# Side-chain substitutions in a minibinder against the ATP synthase epsilon chain

The starting design was a helical minibinder of 83 residues, and it could not be placed reliably on its target, the ATP synthase epsilon chain of Prochlorococcus marinus. All structures and binding effects described here came from computation rather than measurement.

Target sequence: MSLTLRVLAPDQSVFDGTAEEVILPSTTGLIGILPGHISLVTALDIGVMRVRTNGAWNSIALMGGFAEVEADDVTVLVNGAELGDSIDATTAEAELEQAKAKVSQMEGQEPSTEKIKAQQTFNRARARVQATK

Starting binder sequence: MEREYRRIVREFRAVAFEAGRIYSRVPSAQRLFRPVIELLVDLVEEFDGLSPAARRRFLRRVRRRLRSYKRRLRRIRRRARRQ

Backbone model:
Amino acid sequence: MSLTLRVLAPDQSVFDGTAEEVILPSTTGLIGILPGHISLVTALDIGVMRVRTNGAWNSIALMGGFAEVEADDVTVLVNGAELGDSIDATTAEAELEQAKAKVSQMEGQEPSTEKIKAQQTFNRARARVQATK
Amino acid sequence: MEREYRRIVREFRAVAFEAGRIYSRVPSAQRLFRPVIELLVDLVEEFDGLSPAARRRFLRRVRRRLRSYKRRLRRIRRRARRQ
């Protein structure tokens, strides 16, 4: 038995096929989906989704979004997605370093739009690095 | 209320799926996709915390936006067929 999985970002279908298992970065924690899973709708964090096909795991960095599971059909709608294999790890690590420094510079500041954006940039960079591993 | 919530999610999913299918022919469909995602995230995150009356008002606003997005998608699909 298998799942049908579709991962859609604004500019492309990132994945469209069958999967043995899907692990979603839900705002409530990681959720594992196997065939026969009950219906589910959840918001997704900026994080890493994992997909098992033909016994092998692959990672997809997700920039936040939503997922629906119904009748072994998993649909993931996200603000952005990158296959882990397509991410240059060296570049991603450098971007994470820069984002971390920016967040550190704002430590102790009052809440602001700039501070929120810096945190989001850090979260995105972290997810991209995690997806390369 | 639960049944209507699930129906709205399915309709938004359908809009996003159709936009993705025509991206190669009509790049402007990309503009439709992102607002749909943002609205769905808001719906999922806020709905459970609302009172019954507030849920009804929220769903009315979401449904109105959904109709607007469906109209835009139909226009985009017509352009794709003509190209």

Each mutant was made from the working design, the best obtained up to that point, and compared with it. All substitutions were in the binder, and target residues are identified as such.

## 1. Positions 13, 23 and 34

The first mutant had tyrosine in place of Arg13, phenylalanine in place of Tyr23 and histidine in place of Arg34. Neither it nor the working design was predicted to be the better binder. These changes to the first two helices removed two positive charges but left the pose uncertain, and were not retained.

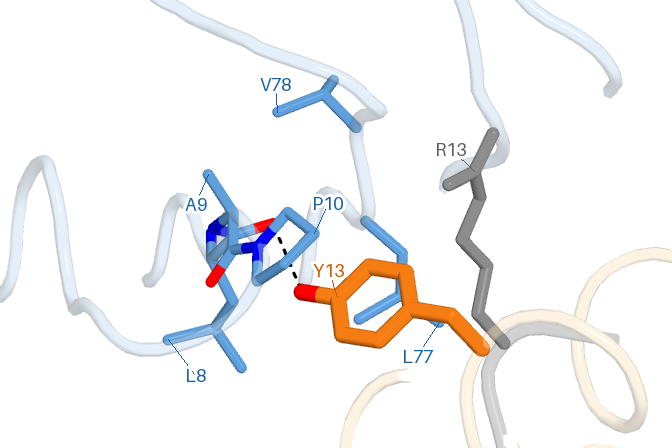
Tyrosine in place of Arg13 with target Leu8, Pro10 and Leu77, the old binder laid onto the new pose (old side chain gray, new orange, target blue). In every panel, a dashed line is a polar contact in that particular model; the text goes by what most predictions agree on, which may be fewer bonds.

## 2. Positions 13, 33 and 45

Glutamate in place of Arg13, glutamine in place of Phe33 and phenylalanine in place of Glu45 gave a predicted regression from the working design. A charge was reversed in helix 1, and an aromatic ring effectively moved along helix 2. No dependable contacts were available to explain the decline.

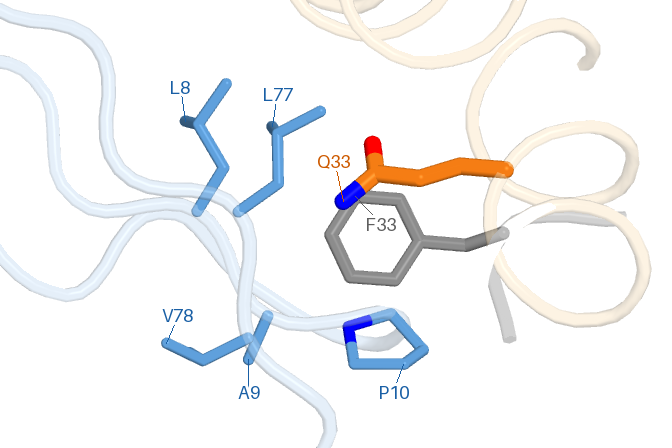
Glutamine in place of Phe33, with target Leu8, Pro10 and Leu77.

## 3. Positions 17, 33 and 45

With histidine in place of Phe17, leucine in place of Phe33 and leucine in place of Glu45, the binder was predicted to engage the target less strongly. Replacing two phenylalanines may have cost useful nonpolar surface, although the pose remained unresolved.

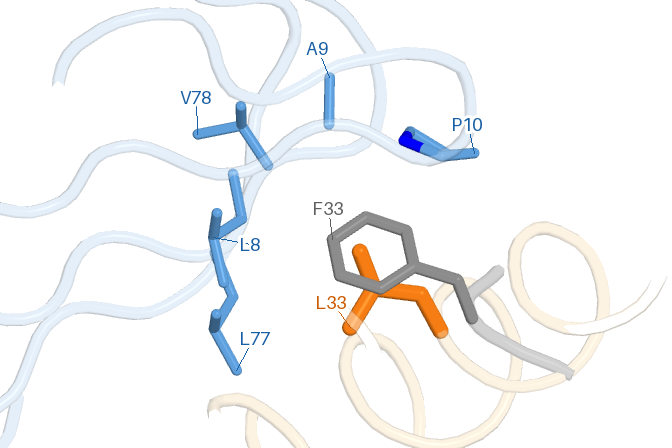
Leucine in place of Phe33, with target Leu8, Pro10 and Leu77.

## 4. Positions 17, 37 and 44

Tyrosine in place of Phe17, methionine in place of Ile37 and aspartate in place of Val44 together seemed to hurt predicted binding. Aspartate introduced a charge at a hydrophobic position in helix 2, but without a reliable placement its role could not be judged.

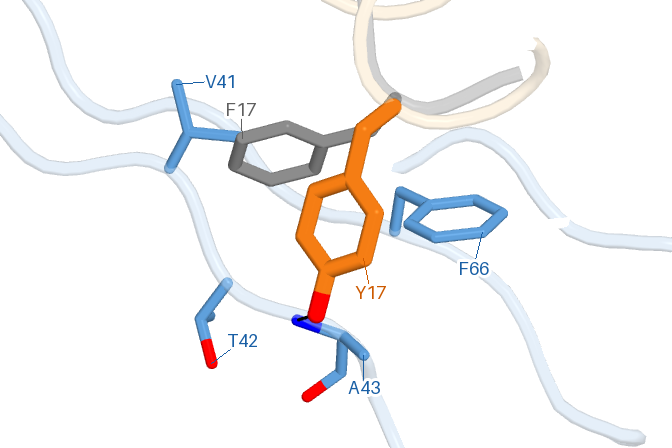
Tyrosine in place of Phe17 with target Val41, Ala43 and Phe66, the old binder laid onto the new pose.

## 5. Positions 30 and 40

Against the working design, serine in place of Gln30 with valine in place of Leu40 likely lost on predicted binding. Both shortened side chains in helix 2, and neither design settled clearly enough on the target to show why that mattered.

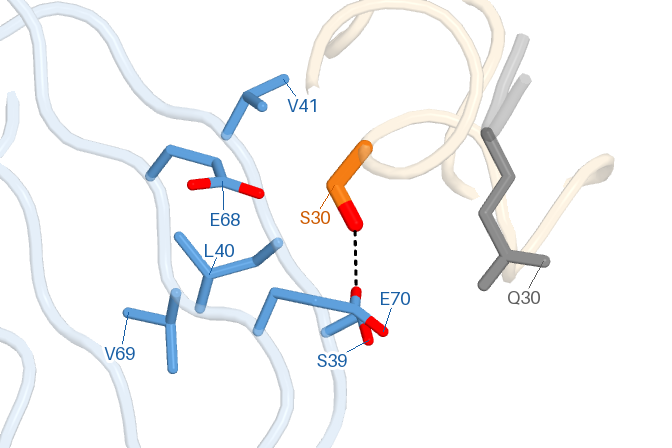
Serine in place of Gln30 with target Ser39, Leu40 and Glu68, the old binder laid onto the new pose.

## 6. Positions 9 and 34

This mutant had asparagine in place of Val9 and leucine in place of Arg34. Of the two designs, the working design was the better predicted binder. Helix 1 gained a polar group and helix 2 lost a charge, again without a trustworthy pose to interpret.

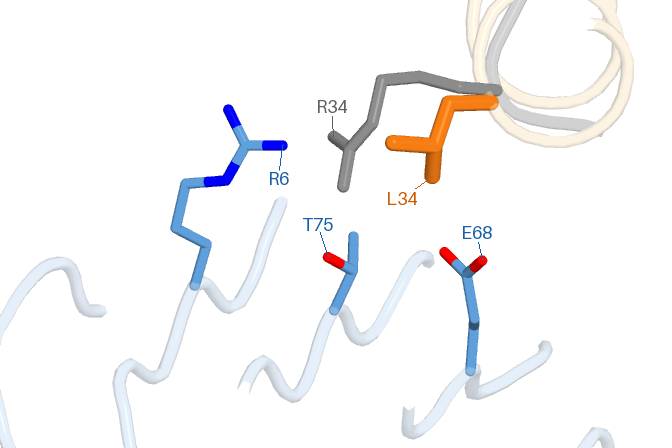
Leucine in place of Arg34 with target Arg6, Glu68 and Thr75, the old binder laid onto the new pose.

## 7. Positions 13, 23, 37 and 79

Lysine in place of Arg13, alanine in place of Tyr23, valine in place of Ile37 and alanine in place of Arg79 gave a large predicted improvement. The mutant became the working design.

The binder now had a defined pose, with helices 1 and 2 against the target's strands and adjoining loops. Lys13 lay against target Glu68 and Thr75, forming a salt bridge with the glutamate, while Val37 rested on target Gly65 and Leu77. Ala23 only grazed target Pro10, and Ala79, in helix 3, made no persistent contact. Smaller side chains may have let the helices approach the sheet, but no single substitution could be credited.

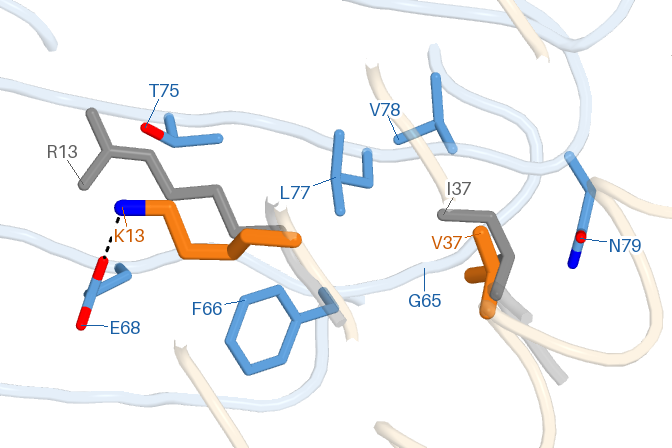
Lysine in place of Arg13 and valine in place of Ile37, with target Gly65, Glu68, Thr75 and Leu77.

## 8. Positions 30 and 40

With tryptophan in place of Gln30 and isoleucine in place of Leu40, the binder was predicted to engage the target far less strongly. Gln30 had touched target Pro10 and Asp11, whereas tryptophan reached only the proline, perhaps suiting this partly polar loop less well. Isoleucine kept leucine's contact with target Phe66. Elsewhere, Lys13 lost its packing against target Glu68 and came near the like-charged target Arg6.

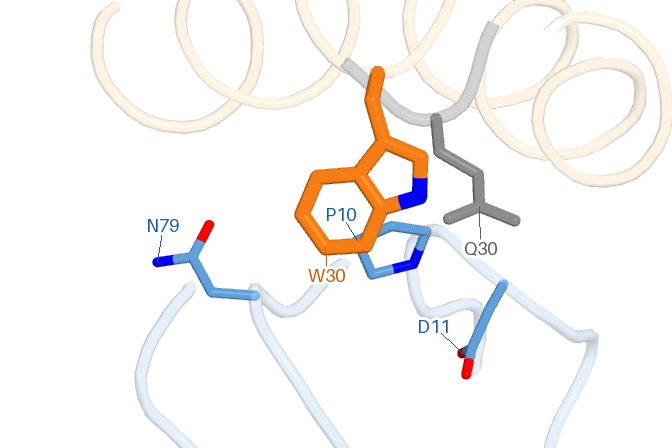
Tryptophan in place of Gln30, with target Pro10, Asp11 and Asn79.

## 9. Positions 34 and 41

Serine in place of Arg34 with leucine in place of Val41 seemed to hurt predicted binding. Arg34 had brushed target Asn79, and serine brushed target Pro10 instead. Leucine extended valine's contact with target Gly65 to target Ala43 and Phe66, and binder Glu38 gained a hydrogen bond to target Asn79. These gains may have been offset at Lys13, which again stopped packing against target Glu68.

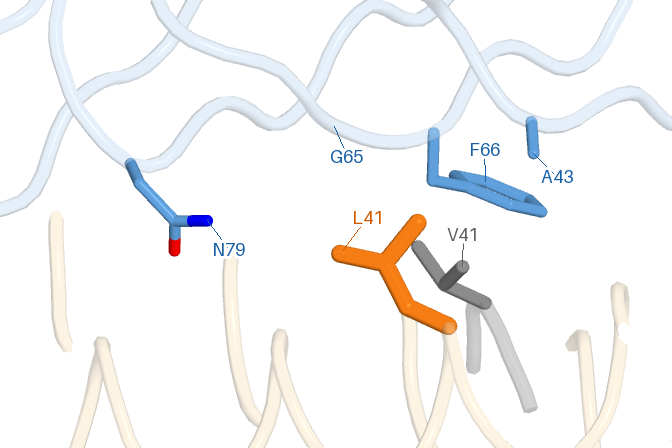
Leucine in place of Val41, with target Ala43, Gly65 and Phe66.

## 10. Positions 13, 34 and 41

Arginine in place of Lys13, histidine in place of Arg34 and methionine in place of Val41 likely lost to the working design on predicted binding. Arginine preserved the salt bridge to target Glu68 and also reached target Phe66 and Leu77. Histidine and binder Glu38 formed hydrogen bonds to target Asn79, while methionine, like valine, met target Gly65. The contacts did not explain the decline.

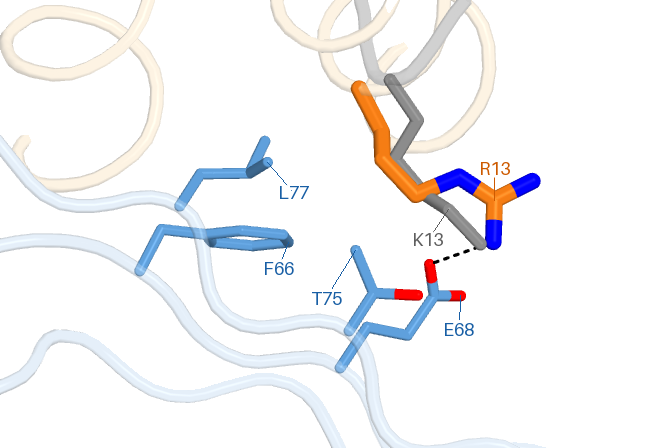
Arginine in place of Lys13, with target Phe66, Glu68, Thr75 and Leu77.

## 11. Positions 16, 17 and 34

This mutant had phenylalanine in place of Ala16, glutamine in place of Phe17 and valine in place of Arg34. The working design was by far the better predicted binder, and the mutant had no dependable pose. Ala16 had sat against target Leu77, where a ring may not have fitted. Phe17 had covered target Arg6, Leu8 and Thr75, a patch that polar glutamine probably suited less well.

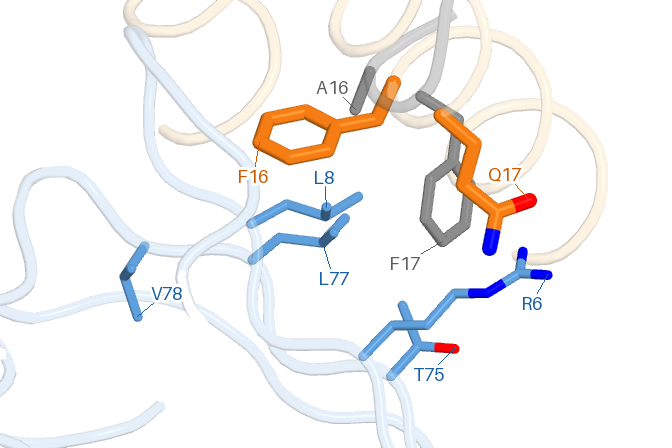
Glutamine in place of Phe17 and phenylalanine in place of Ala16, with target Arg6, Leu8, Thr75 and Leu77.

## 12. Positions 16, 44 and 45

Valine in place of Ala16, leucine in place of Val44 and glutamine in place of Glu45 produced a predicted regression. Positions 16 and 45 still touched target Leu77 and Ala43, respectively. Leucine added target Ala43 to valine's contacts with target Val41, Thr42 and Phe66. However, binder Phe33 and Val37 both lost target Leu77 as Phe17 gained it, suggesting that added bulk had displaced helix 2.

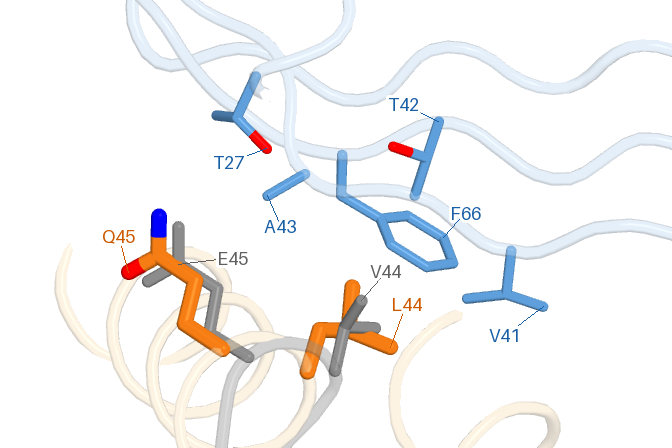
Leucine in place of Val44 and glutamine in place of Glu45, with target Val41, Thr42, Ala43 and Phe66.

## 13. Positions 9, 30, 33 and 45

With methionine in place of Val9, leucine in place of Gln30, methionine in place of Phe33 and aspartate in place of Glu45, the binder was predicted to engage the target far less strongly. Its placement became uncertain. Val9 had contacted target Phe66, Gln30 target Pro10 and Asp11, and Glu45 target Ala43. Phe33 had spanned target Leu8, Ala9, Pro10 and Leu77, a nonpolar surface that flexible methionine may have covered less well.

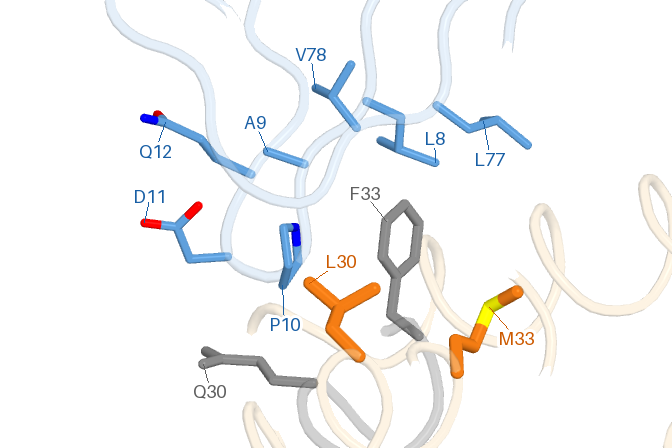
Methionine in place of Phe33 and leucine in place of Gln30 with target Leu8, Pro10, Asp11 and Leu77, the mutant laid onto the earlier design's pose.

## 14. Positions 5, 9, 33 and 41

Phenylalanine in place of Tyr5, leucine in place of Val9, tryptophan in place of Phe33 and proline in place of Val41 seemed to hurt predicted binding severely. No reliable pose remained. Tyr5 had touched target Val41, and the two valines target Phe66 and Gly65. Proline, lacking a backbone amide hydrogen, may have distorted helix 2, and tryptophan may have crowded the site that Phe33 had filled.

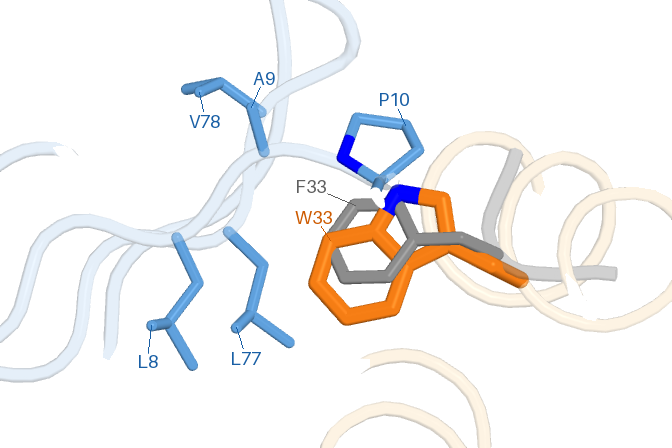
Tryptophan in place of Phe33, with target Leu8, Ala9, Pro10 and Leu77.

## 15. Positions 20, 34 and 41

Histidine in place of Gly20, leucine in place of Arg34 and tyrosine in place of Val41 likely won on predicted binding, by a wide margin. All three entered the working design.

Gly20 had scarcely reached target Leu8. Histidine lay against target Leu8, Gln12 and Ser13 and formed hydrogen bonds to the backbone of target Ala9 and Gln12, apparently filling a space with polar edges. Leucine replaced arginine's glancing contact with packing against target Pro10 and Asn79. Tyrosine reached beyond target Gly65 to target Thr27 and Ala43, and binder Glu45 gained a hydrogen bond to that threonine. Leu34 had also appeared in the poorer sixth mutant, so its value may have depended on context.

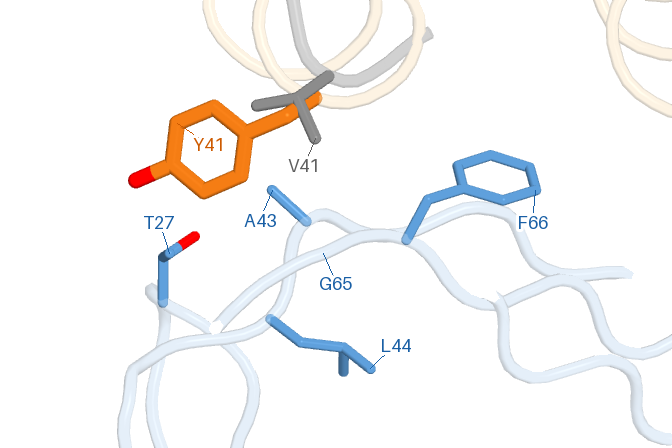
Tyrosine in place of Val41, with target Thr27, Ala43 and Gly65.

## 16. Positions 17 and 35

This mutant had isoleucine in place of Phe17 and aspartate in place of Pro35. It was the better predicted binder of the two and became the working design.

Isoleucine only skimmed target Arg6, Leu8, Thr75 and Leu77, making lighter contact than phenylalanine had, and position 35 had no lasting target contact in either form. His20 traded its hydrogen bond to target Gln12 for one to target Ser13. Lys13 neared target Arg6, so that proximity was evidently tolerable. The contacts offered no clear explanation, though removing proline may have steadied helix 2.

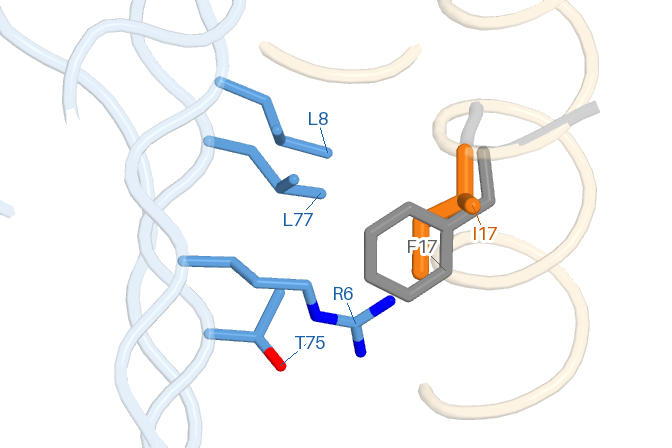
Isoleucine in place of Phe17, with target Arg6, Leu8, Thr75 and Leu77.

## 17. Positions 23 and 45

Valine in place of Ala23 with glutamine in place of Glu45 left predicted binding essentially unchanged, and neither was retained. Valine, like alanine, only grazed target Pro10. Glutamine kept the hydrogen bond to target Thr27 and the contact with target Ala43, suggesting that a negative charge was unnecessary there.

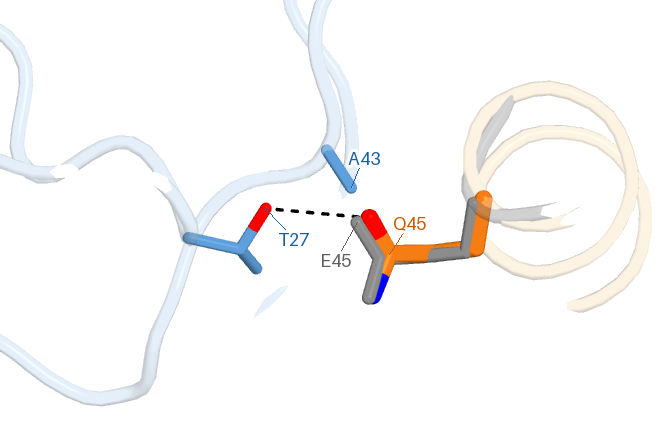
Glutamine in place of Glu45, with target Thr27 and Ala43.

## The final design and the preferences of the target

The best design was the sixteenth mutant, which combined the substitutions of mutants 7, 15 and 16. It had a confidently modelled interface and was predicted to bind far better than the starting design.

Final binder sequence: MEREYRRIVREFKAVAIEAHRIASRVPSAQRLFLDVVELLYDLVEEFDGLSPAARRRFLRRVRRRLRSYKRRLRRIRRAARRQ

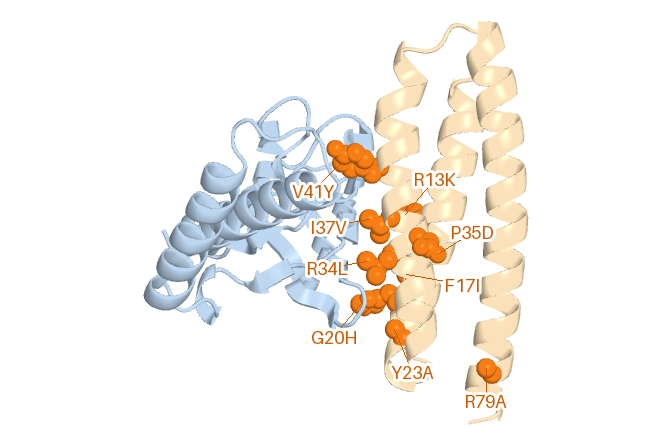
The final complex, with the target pale blue, the binder pale orange and side chains differing from the start as orange spheres.

The predictions favored a closely fitted hydrophobic face on helices 1 and 2. Phe33 and Val37 covered target Leu77, with Phe33 extending to target Leu8 and Pro10. Val9, Leu40 and Val44 surrounded target Phe66, while Tyr5 and Arg6 of the binder met target Val41. Leu34 and Tyr41 broadened this face toward target Asn79 and Thr27, respectively.

Around it, the predictions favored lysine at 13 for target Glu68, histidine at 20 for the target's Ala9 backbone and Ser13, glutamine at 30 beside target Pro10, and glutamate or glutamine at 45 for target Thr27. They disfavored mutants that enlarged Ala16, replaced Phe33, altered the residues around target Phe66 or put proline at 41, and additional contacts did not by themselves ensure better predicted binding. Because substitutions were always made in groups, each preference for a single position remained an inference.